An aspartate, with a glutamate one helical turn away, puts a spot of negative charge beside a patch of leucines on our target, a GAF domain-containing protein from an unclassified Pusillimonas. The binder is a 75-residue minibinder that meets this site with two helices. All structures and outcomes here come from computation, with no experiment behind them.

Target: MVSDSQRLRVLDQLGILDTEYEEAFDDIVSLAALTWGVPAAAINFIDKDRFWFKAEVGLGARELPICPYICSQTLLEPNPYADLVVGGDFCAALQGKKTPQLASWWHGLQFYAGALIRFNGCVLGALSIFDHTPRNPSERELQVLILLRDQVVRELASRSAKRG

Starting binder: DRDRRRRLRFFYRLFSFVFRWLSRRRRRARRNPEEFRRFLSRLDLFFRIFRFFFGDDGRDLLRDFLEAFRDARSR

Structure prediction before any mutation:
Amino acid sequence: MVSDSQRLRVLDQLGILDTEYEEAFDDIVSLAALTWGVPAAAINFIDKDRFWFKAEVGLGARELPICPYICSQTLLEPNPYADLVVGGDFCAALQGKKTPQLASWWHGLQFYAGALIRFNGCVLGALSIFDHTPRNPSERELQVLILLRDQVVRELASRSAKRG
Amino acid sequence: DRDRRRRLRFFYRLFSFVFRWLSRRRRRARRNPEEFRRFLSRLDLFFRIFRFFFGDDGRDLLRDFLEAFRDARSR
Repeated sequence: MVSDSQRLRVLDQLGILDTEYEEAFDDIVSLAALTWGVPAAAINFIDKDRFWFKAEVGLGARELPICPYICSQTLLEPNPYADLVVGGDFCAALQGKKTPQLASWWHGLQFYAGALIRFNGCVLGALSIFDHTPRNPSERELQVLILLRDQVVRELASRSAKRG
Repeated sequence: DRDRRRRLRFFYRLFSFVFRWLSRRRRRARRNPEEFRRFLSRLDLFFRIFRFFFGDDGRDLLRDFLEAFRDARSR
């Protein structure tokens, strides 16, 4: 079981949380949204009490409170084939939530897919796409998401090497 | 032929994104070796994305597109 302390230590060593937008990450998120044709995409990291967005389009926020379903899909129900989480069940669970701030950001969500960001032995977050319409993703869409996630990992590796 | 039109619109949107990305980074890459390495890495990423959607023809289409824009700028 990957502990919160290991994930939080890796995030701290990277110094990634609460940093300014960076073009290297912003371009990856823009390409994810473009190639999937979705209204929203993000690189999210899982902090202690929040999801923090290193990059986002269409969400209009840099953070959200922890959503149990997103944590469950990201950490507890891994895709056995490619570190992917793909599901409409995420959206159904979210629709039952009564938190007004969270509801305003997730209202009408019908589709989620995320490629898990694994770094230094733990899942730090995901490269995520969101849509207000149901989708049956193509193999090409899934492969592009994986390719873009791998670029996120490369950017994190470069950051880690510079910080020593 | 709705599929063909949708595919052409997607192709145009992706080319437009790539063109703007390359234009933003070309000057910086020329001045900084580390930025040049980043530039080449991103270009490789774009070629791989084009190949996933258009096969080997996608790489050729991207090359032909950039060539056409270079020629138009030279005039």

Each mutant is built from the incumbent, the best design so far, and compared with it. Substitutions are always in the binder.

## Two phenylalanines on helix 2

Q: Hypothetically, would F52->M + F53->D make the binder worse or better at binding?

A: Worse, by prediction. In the starting design, F52 rests on the target's Q143, V144 and L147 and makes a backbone hydrogen bond to its R140, while F53 covers the target's T35 and V144. The mutant cannot be placed confidently. Aspartate plausibly suits that largely nonpolar spot poorly, though methionine may share the blame.

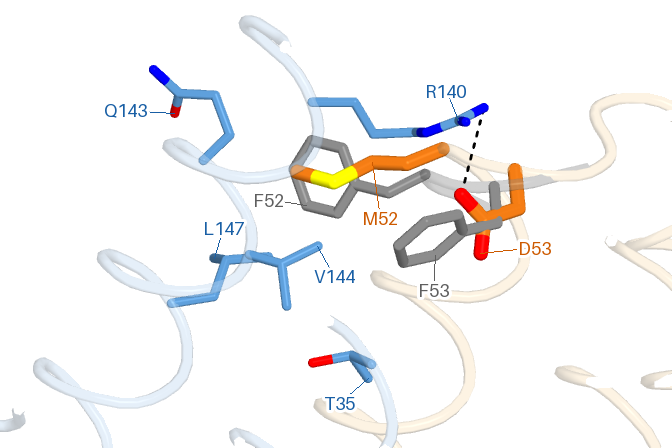
F52->M + F53->D near target T35, R140 and V144, with old side chains in gray, new ones in orange and target residues in blue. Here and below, any dashes link polar atoms that lie close in one sampled model; the text follows the consensus of the predictions, so the two can differ.

## Positions 45 and 48

Q: Can L45->D + R48->F be regarded as beneficial for engaging the target?

A: No, it is predicted to be very detrimental. The binder's L45 lies against the target's L147, L148 and Q151, and its R48 leans on L147 near the target's like-charged R154. Removing that repulsion sounds attractive, but the mutant has no reliable pose. The likelier culprit is a carboxylate facing two leucines.

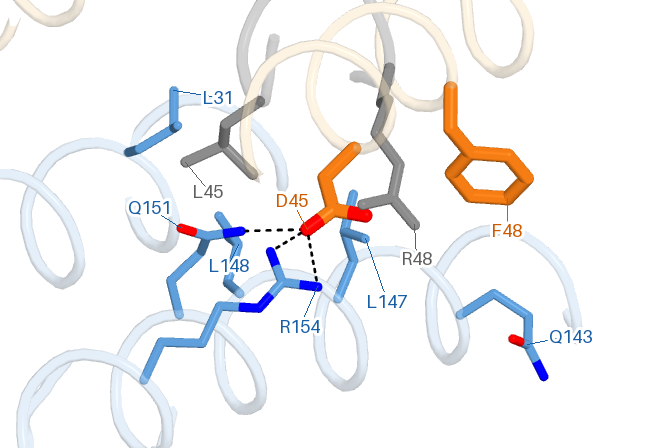
L45->D + R48->F near target L147, L148, Q151 and R154.

## Two arginines on helix 1

Q: Is binding gained or reduced with R13->G + R28->I?

A: Sharply reduced, in the model. The binder's R13 touches the target's L34, and its R28 forms a salt bridge with the target's E23. Glycine has no side chain and tends to destabilize helices, while isoleucine cannot pair with an acid. Either could matter, and the mutant's position on the target is uncertain.

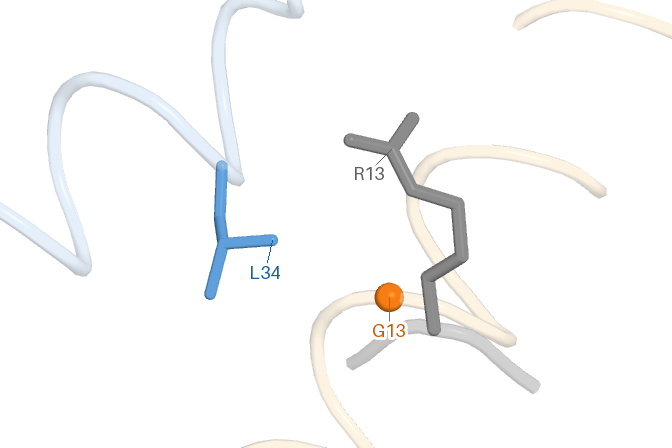
R13->G beside target L34.

## Charges at the margins

Q: Thinking about R7->N + E34->A. Worth it?

A: Probably not; binding is predicted to fall. The binder's R7 sits near the target's R140, positive beside positive, and its E34 only grazes the target's K162. Neither looks essential, yet no trustworthy pose emerges. The old contacts don't explain this one.

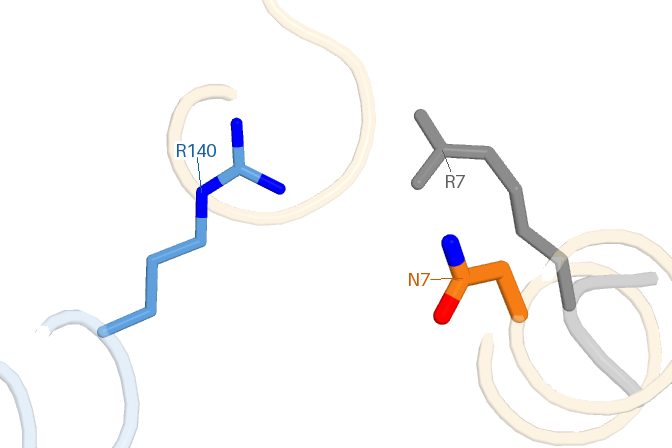
R7->N near target R140, with the mutant laid onto the earlier design's pose.

## Positions 7 and 14

Q: Would you expect R7->Q + L14->M to loosen the binder's hold?

A: Yes, the predicted hold loosens greatly. Glutamine removes the charge near the target's R140, and methionine replaces a branched leucine that rests on the target's L34. The more flexible chain may fit less well, but with two changes and no dependable pose, that is a guess.

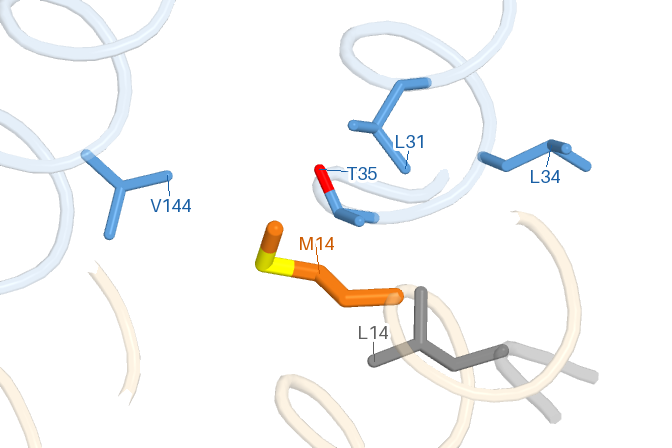
L14->M near target L31, L34, T35 and V144.

## The ring at position 10

Q: Real talk, is F10->L bad news for binding?

A: No, good news: predicted binding rises a lot, and this mutant becomes the incumbent. F10 packs against the target's T35, whereas leucine just brushes T35 and L34. Elsewhere, the binder's I49 takes over from its F46 on the target's L31. The binder's L45 loses the target's L147, and its R38 loses a salt bridge to the target's E155.

These contacts hardly account for so large a gain. Perhaps the smaller side chain lets both helices settle more comfortably.

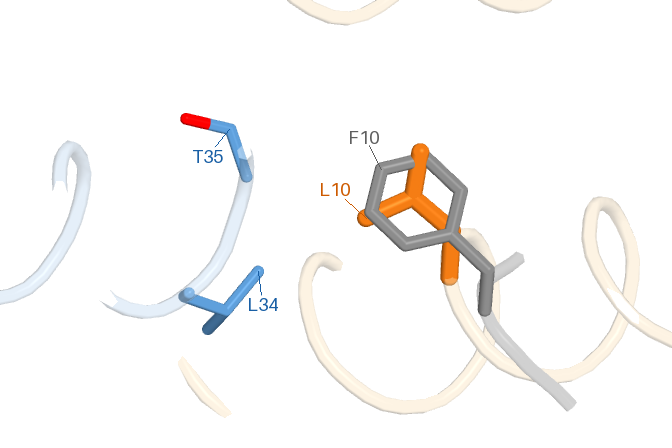
F10->L beside target L34 and T35.

## Tyrosine at position 14

Q: Hypothetically, would L14->Y make binding worse or better?

A: Much worse, the model says. Leucine touches the target's L34, and tyrosine reaches both L31 and L34. The binder's L45 and F46 regain their earlier contacts, while its E34 loses a salt bridge to the target's K162. Extra contact need not mean better fit: this position seems to prefer leucine's compact, nonpolar shape.

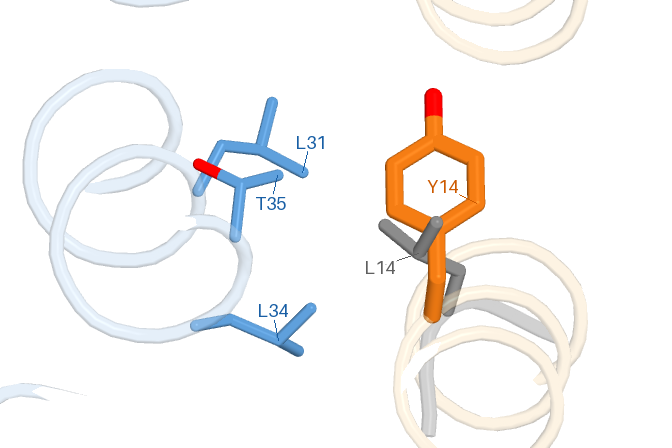
L14->Y near target L31, L34 and T35.

## Facing the acidic pair

Q: Can R24->Y be regarded as beneficial?

A: No, it is computed to be highly detrimental. The binder's R24 forms salt bridges with both E23 and D27 of the target. Tyrosine can hydrogen bond but offers no positive charge, and the mutant finds no convincing pose. Since this substitution stands alone, it argues strongly for keeping the arginine.

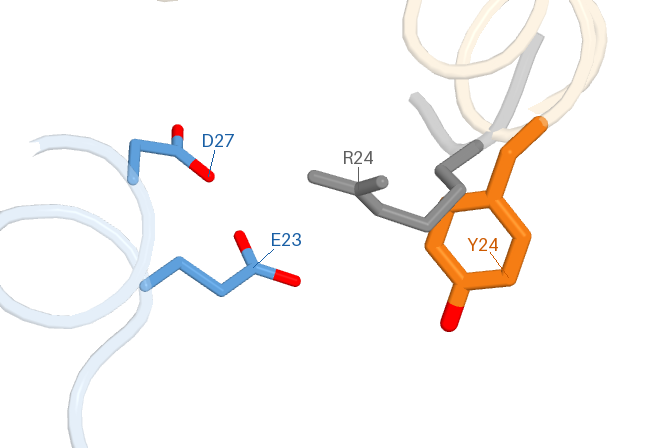
R24->Y beside target E23 and D27.

## Tryptophan at position 53

Q: Is binding gained or reduced with F53->W?

A: Reduced, by prediction. Phenylalanine covers the target's T35 and V144. Tryptophan keeps T35 but trades V144 for the charged R140 and E141. A few contacts appear elsewhere, including the binder's R38 bridging to the target's E155, but the binder's F17 and I49 lose the target's L34 and L31, respectively. The larger ring may disturb the nonpolar packing.

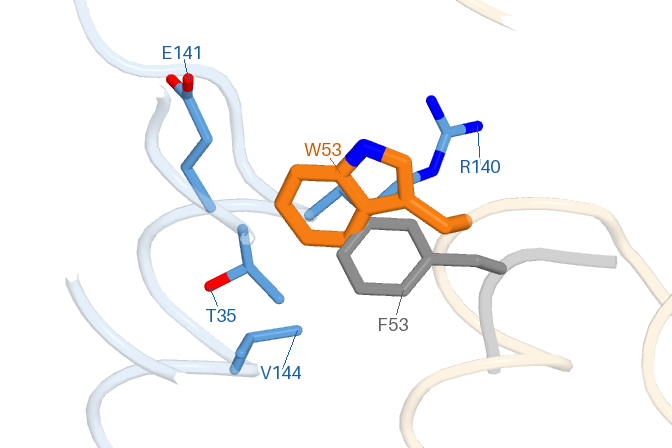
F53->W near target T35, R140, E141 and V144.

## Positions 18 and 22

Q: Thinking about V18->A + L22->I. Worth it?

A: Probably not; the model expects weaker binding. Neither position touches the target consistently, before or after. Over on helix 2, however, the binder's R42 loses its hydrogen bond to the backbone of the target's A24. The effect is presumably indirect, perhaps through the binder's own packing.

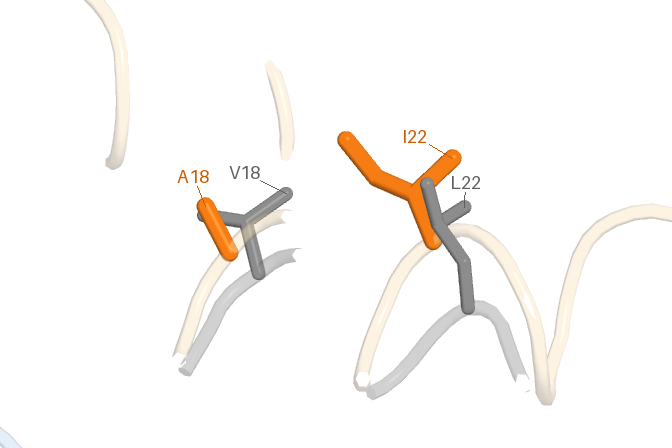
V18->A + L22->I, with no target residue close enough to draw.

## Glutamate at position 45

Q: Would you expect L45->E to loosen the hold?

A: Yes, the modelled hold is far looser. In the incumbent, L45 nestles against the target's L148 and Q151, and with glutamate the binder can no longer be located with confidence. This single substitution supports the suspicion raised by aspartate: an acid here probably gives up water without finding a good partner.

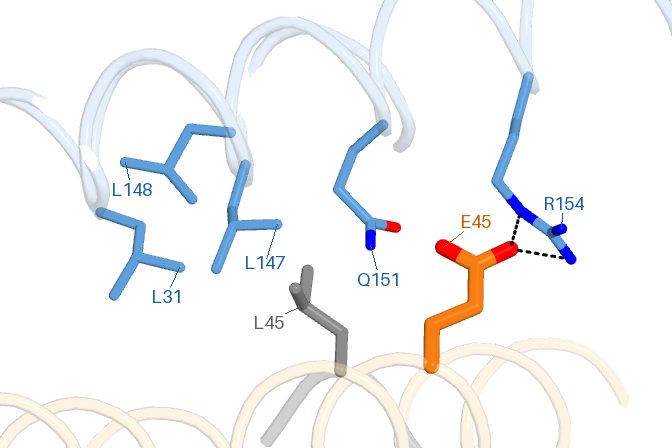
L45->E near target L147, L148, Q151 and R154.

## Positions 42 and 52

Q: Real talk, is R42->M + F52->V bad news?

A: No, good news: predicted binding rises, and this becomes the incumbent, with F10->L retained. R42 hydrogen bonds to the backbone of the target's A24 and bridges to its D27 and E155. Methionine gives all that up and packs against the target's Q151. F52 touches the target's R140 and Q143, while valine touches R140 and V144 and makes a backbone hydrogen bond to R140.

The binder's W21 also settles onto the target's D27, and its E34 engages the target's S158 and K162, although its I49 leaves the target's L31. Better fit may outweigh the lost salt bridges, but neither substitution can be credited alone.

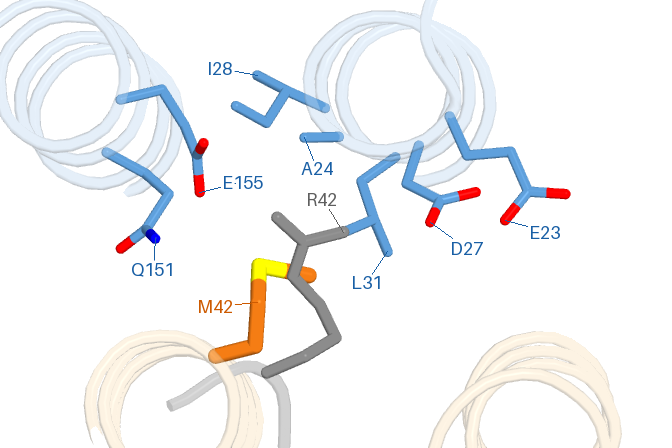
R42->M near target A24, D27, Q151 and E155.

## A leucine on each helix

Q: Hypothetically, would L14->D + L45->F make binding worse or better?

A: Far worse, as computed. The binder's L14 meets the target's L34, and its L45 meets the target's L147, L148 and Q151. The mutant yields no credible pose. Aspartate brings charge to one greasy contact and phenylalanine adds bulk to the other, so either could be responsible.

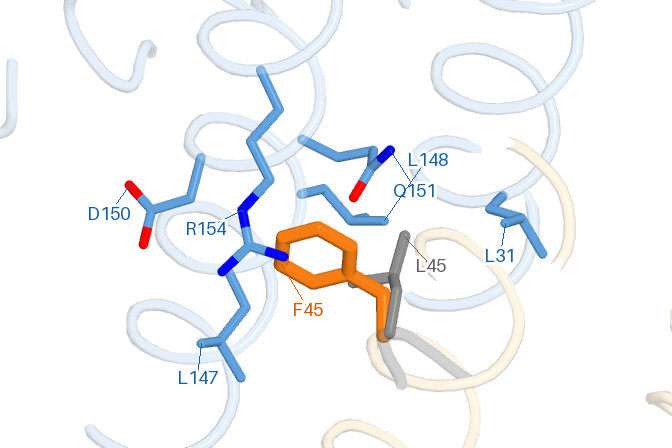
L45->F near target L147, L148 and Q151.

## Leucine at position 53

Q: Can F53->L be regarded as beneficial?

A: No, it is predicted to be inconsequential, so the incumbent stays. Leucine keeps phenylalanine's contacts with the target's T35 and V144 but not R140. The binder's I49 picks up the target's L148, and its W21 stops packing on the target's D27. Set beside aspartate and tryptophan, this suggests position 53 needs a moderately sized nonpolar group, aromatic or not.

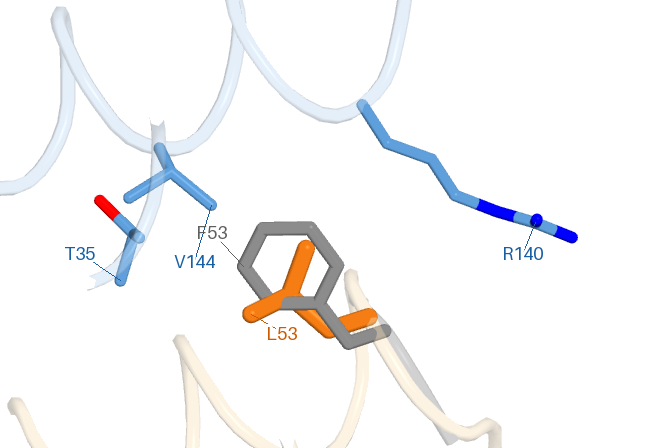
F53->L near target T35, R140 and V144.

## Positions 13 and 48

Q: Is binding gained or reduced with R13->Q + R48->S?

A: Neither; the prediction is about unchanged, and the pair is not kept. Glutamine still touches the target's L34 and serine its L147, as the arginines do. The binder's W21, E34 and I49 each shed a packing contact at little apparent cost. Positive charge seems dispensable at these two positions.

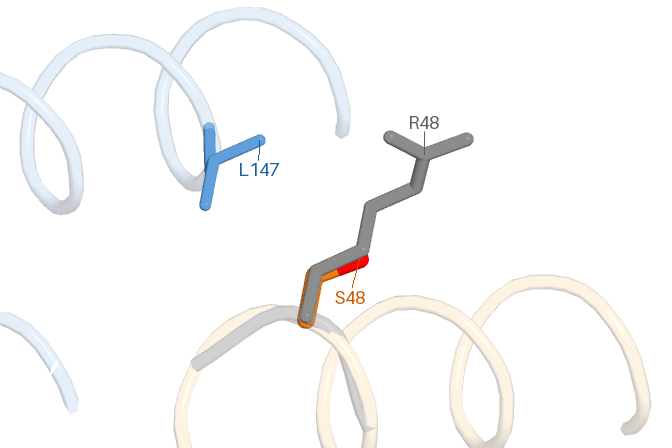
R48->S beside target L147.

## Positions 17 and 34

Q: Thinking about F17->L + E34->R. Worth it?

A: Probably not; a drop in binding is predicted. The binder's F17 spans the target's D27, S30, L31 and L34, while leucine reaches only L31. Arginine keeps glutamate's contacts with the target's S158 and K162 and adds a hydrogen bond to the S158 backbone. The binder's R25 and I49 gain packing too. Losing the ring's coverage is a plausible cause, but so is placing arginine beside a lysine.

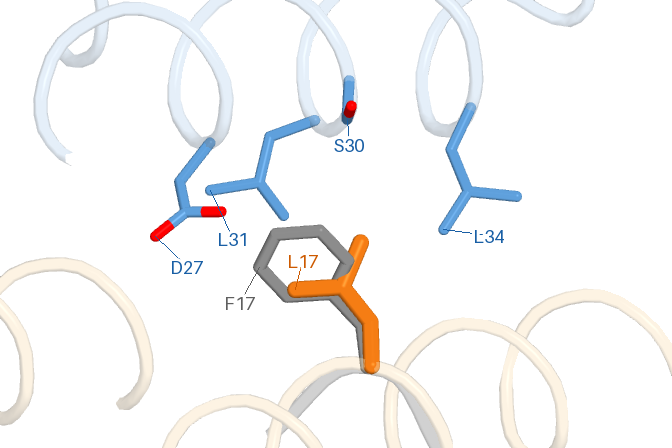
F17->L near target D27, S30, L31 and L34.

## Aspartate at position 34

Q: Would you expect E34->D to loosen the hold?

A: No, the predicted hold is essentially unchanged, and the incumbent stands. The shorter acid swaps a hydrogen bond to the target's S158 for a salt bridge to its K162, and still packs against that lysine. The binder's W21 loses its packing on the target's D27. The exchanges appear to balance out.

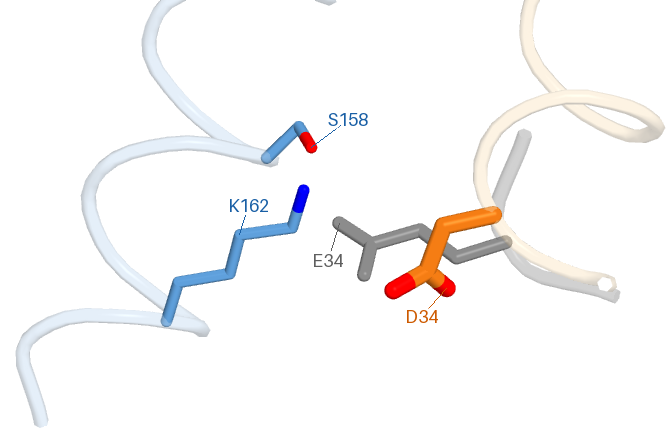
E34->D beside target S158 and K162.

## What this target wants

The best design carries F10->L + R42->M + F52->V. It is predicted to bind far better than the start, with a confidently modelled interface.

Final binder: DRDRRRRLRLFYRLFSFVFRWLSRRRRRARRNPEEFRRFLSMLDLFFRIFRVFFGDDGRDLLRDFLEAFRDARSR

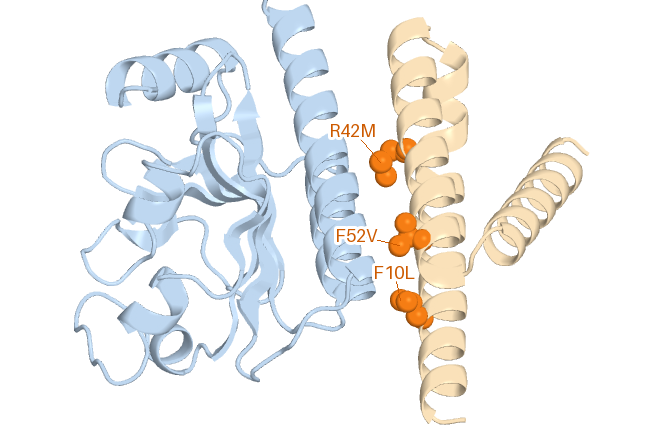
The final complex, with the target in pale blue, the binder in pale orange and side chains that differ from the start as orange spheres.

The predictions favor a nonpolar core with well-matched side chains. On binder helix 1, that means leucine at 14 against the target's L34 and probably phenylalanine at 17 across its L31 and L34. On helix 2, it means leucine at 45 against the target's L147, L148 and Q151, and phenylalanine or leucine at 53 over its T35 and V144. Leucine is favored over phenylalanine at binder position 10, and M42 with V52 is favored as a pair.

Around that core, the predictions favor arginine at binder position 24, facing the target's E23 and D27, where the binder's R25 and W21 also make polar contacts. Either acid serves at binder position 34 near the target's K162, and positions 13 and 48 accept neutral polar residues.

The predictions weigh against acids in the core, most clearly at binder position 45, and against larger rings such as tyrosine at 14 or tryptophan at 53. They also advise care at binder positions 18 and 22, which seem to matter without steadily touching the target.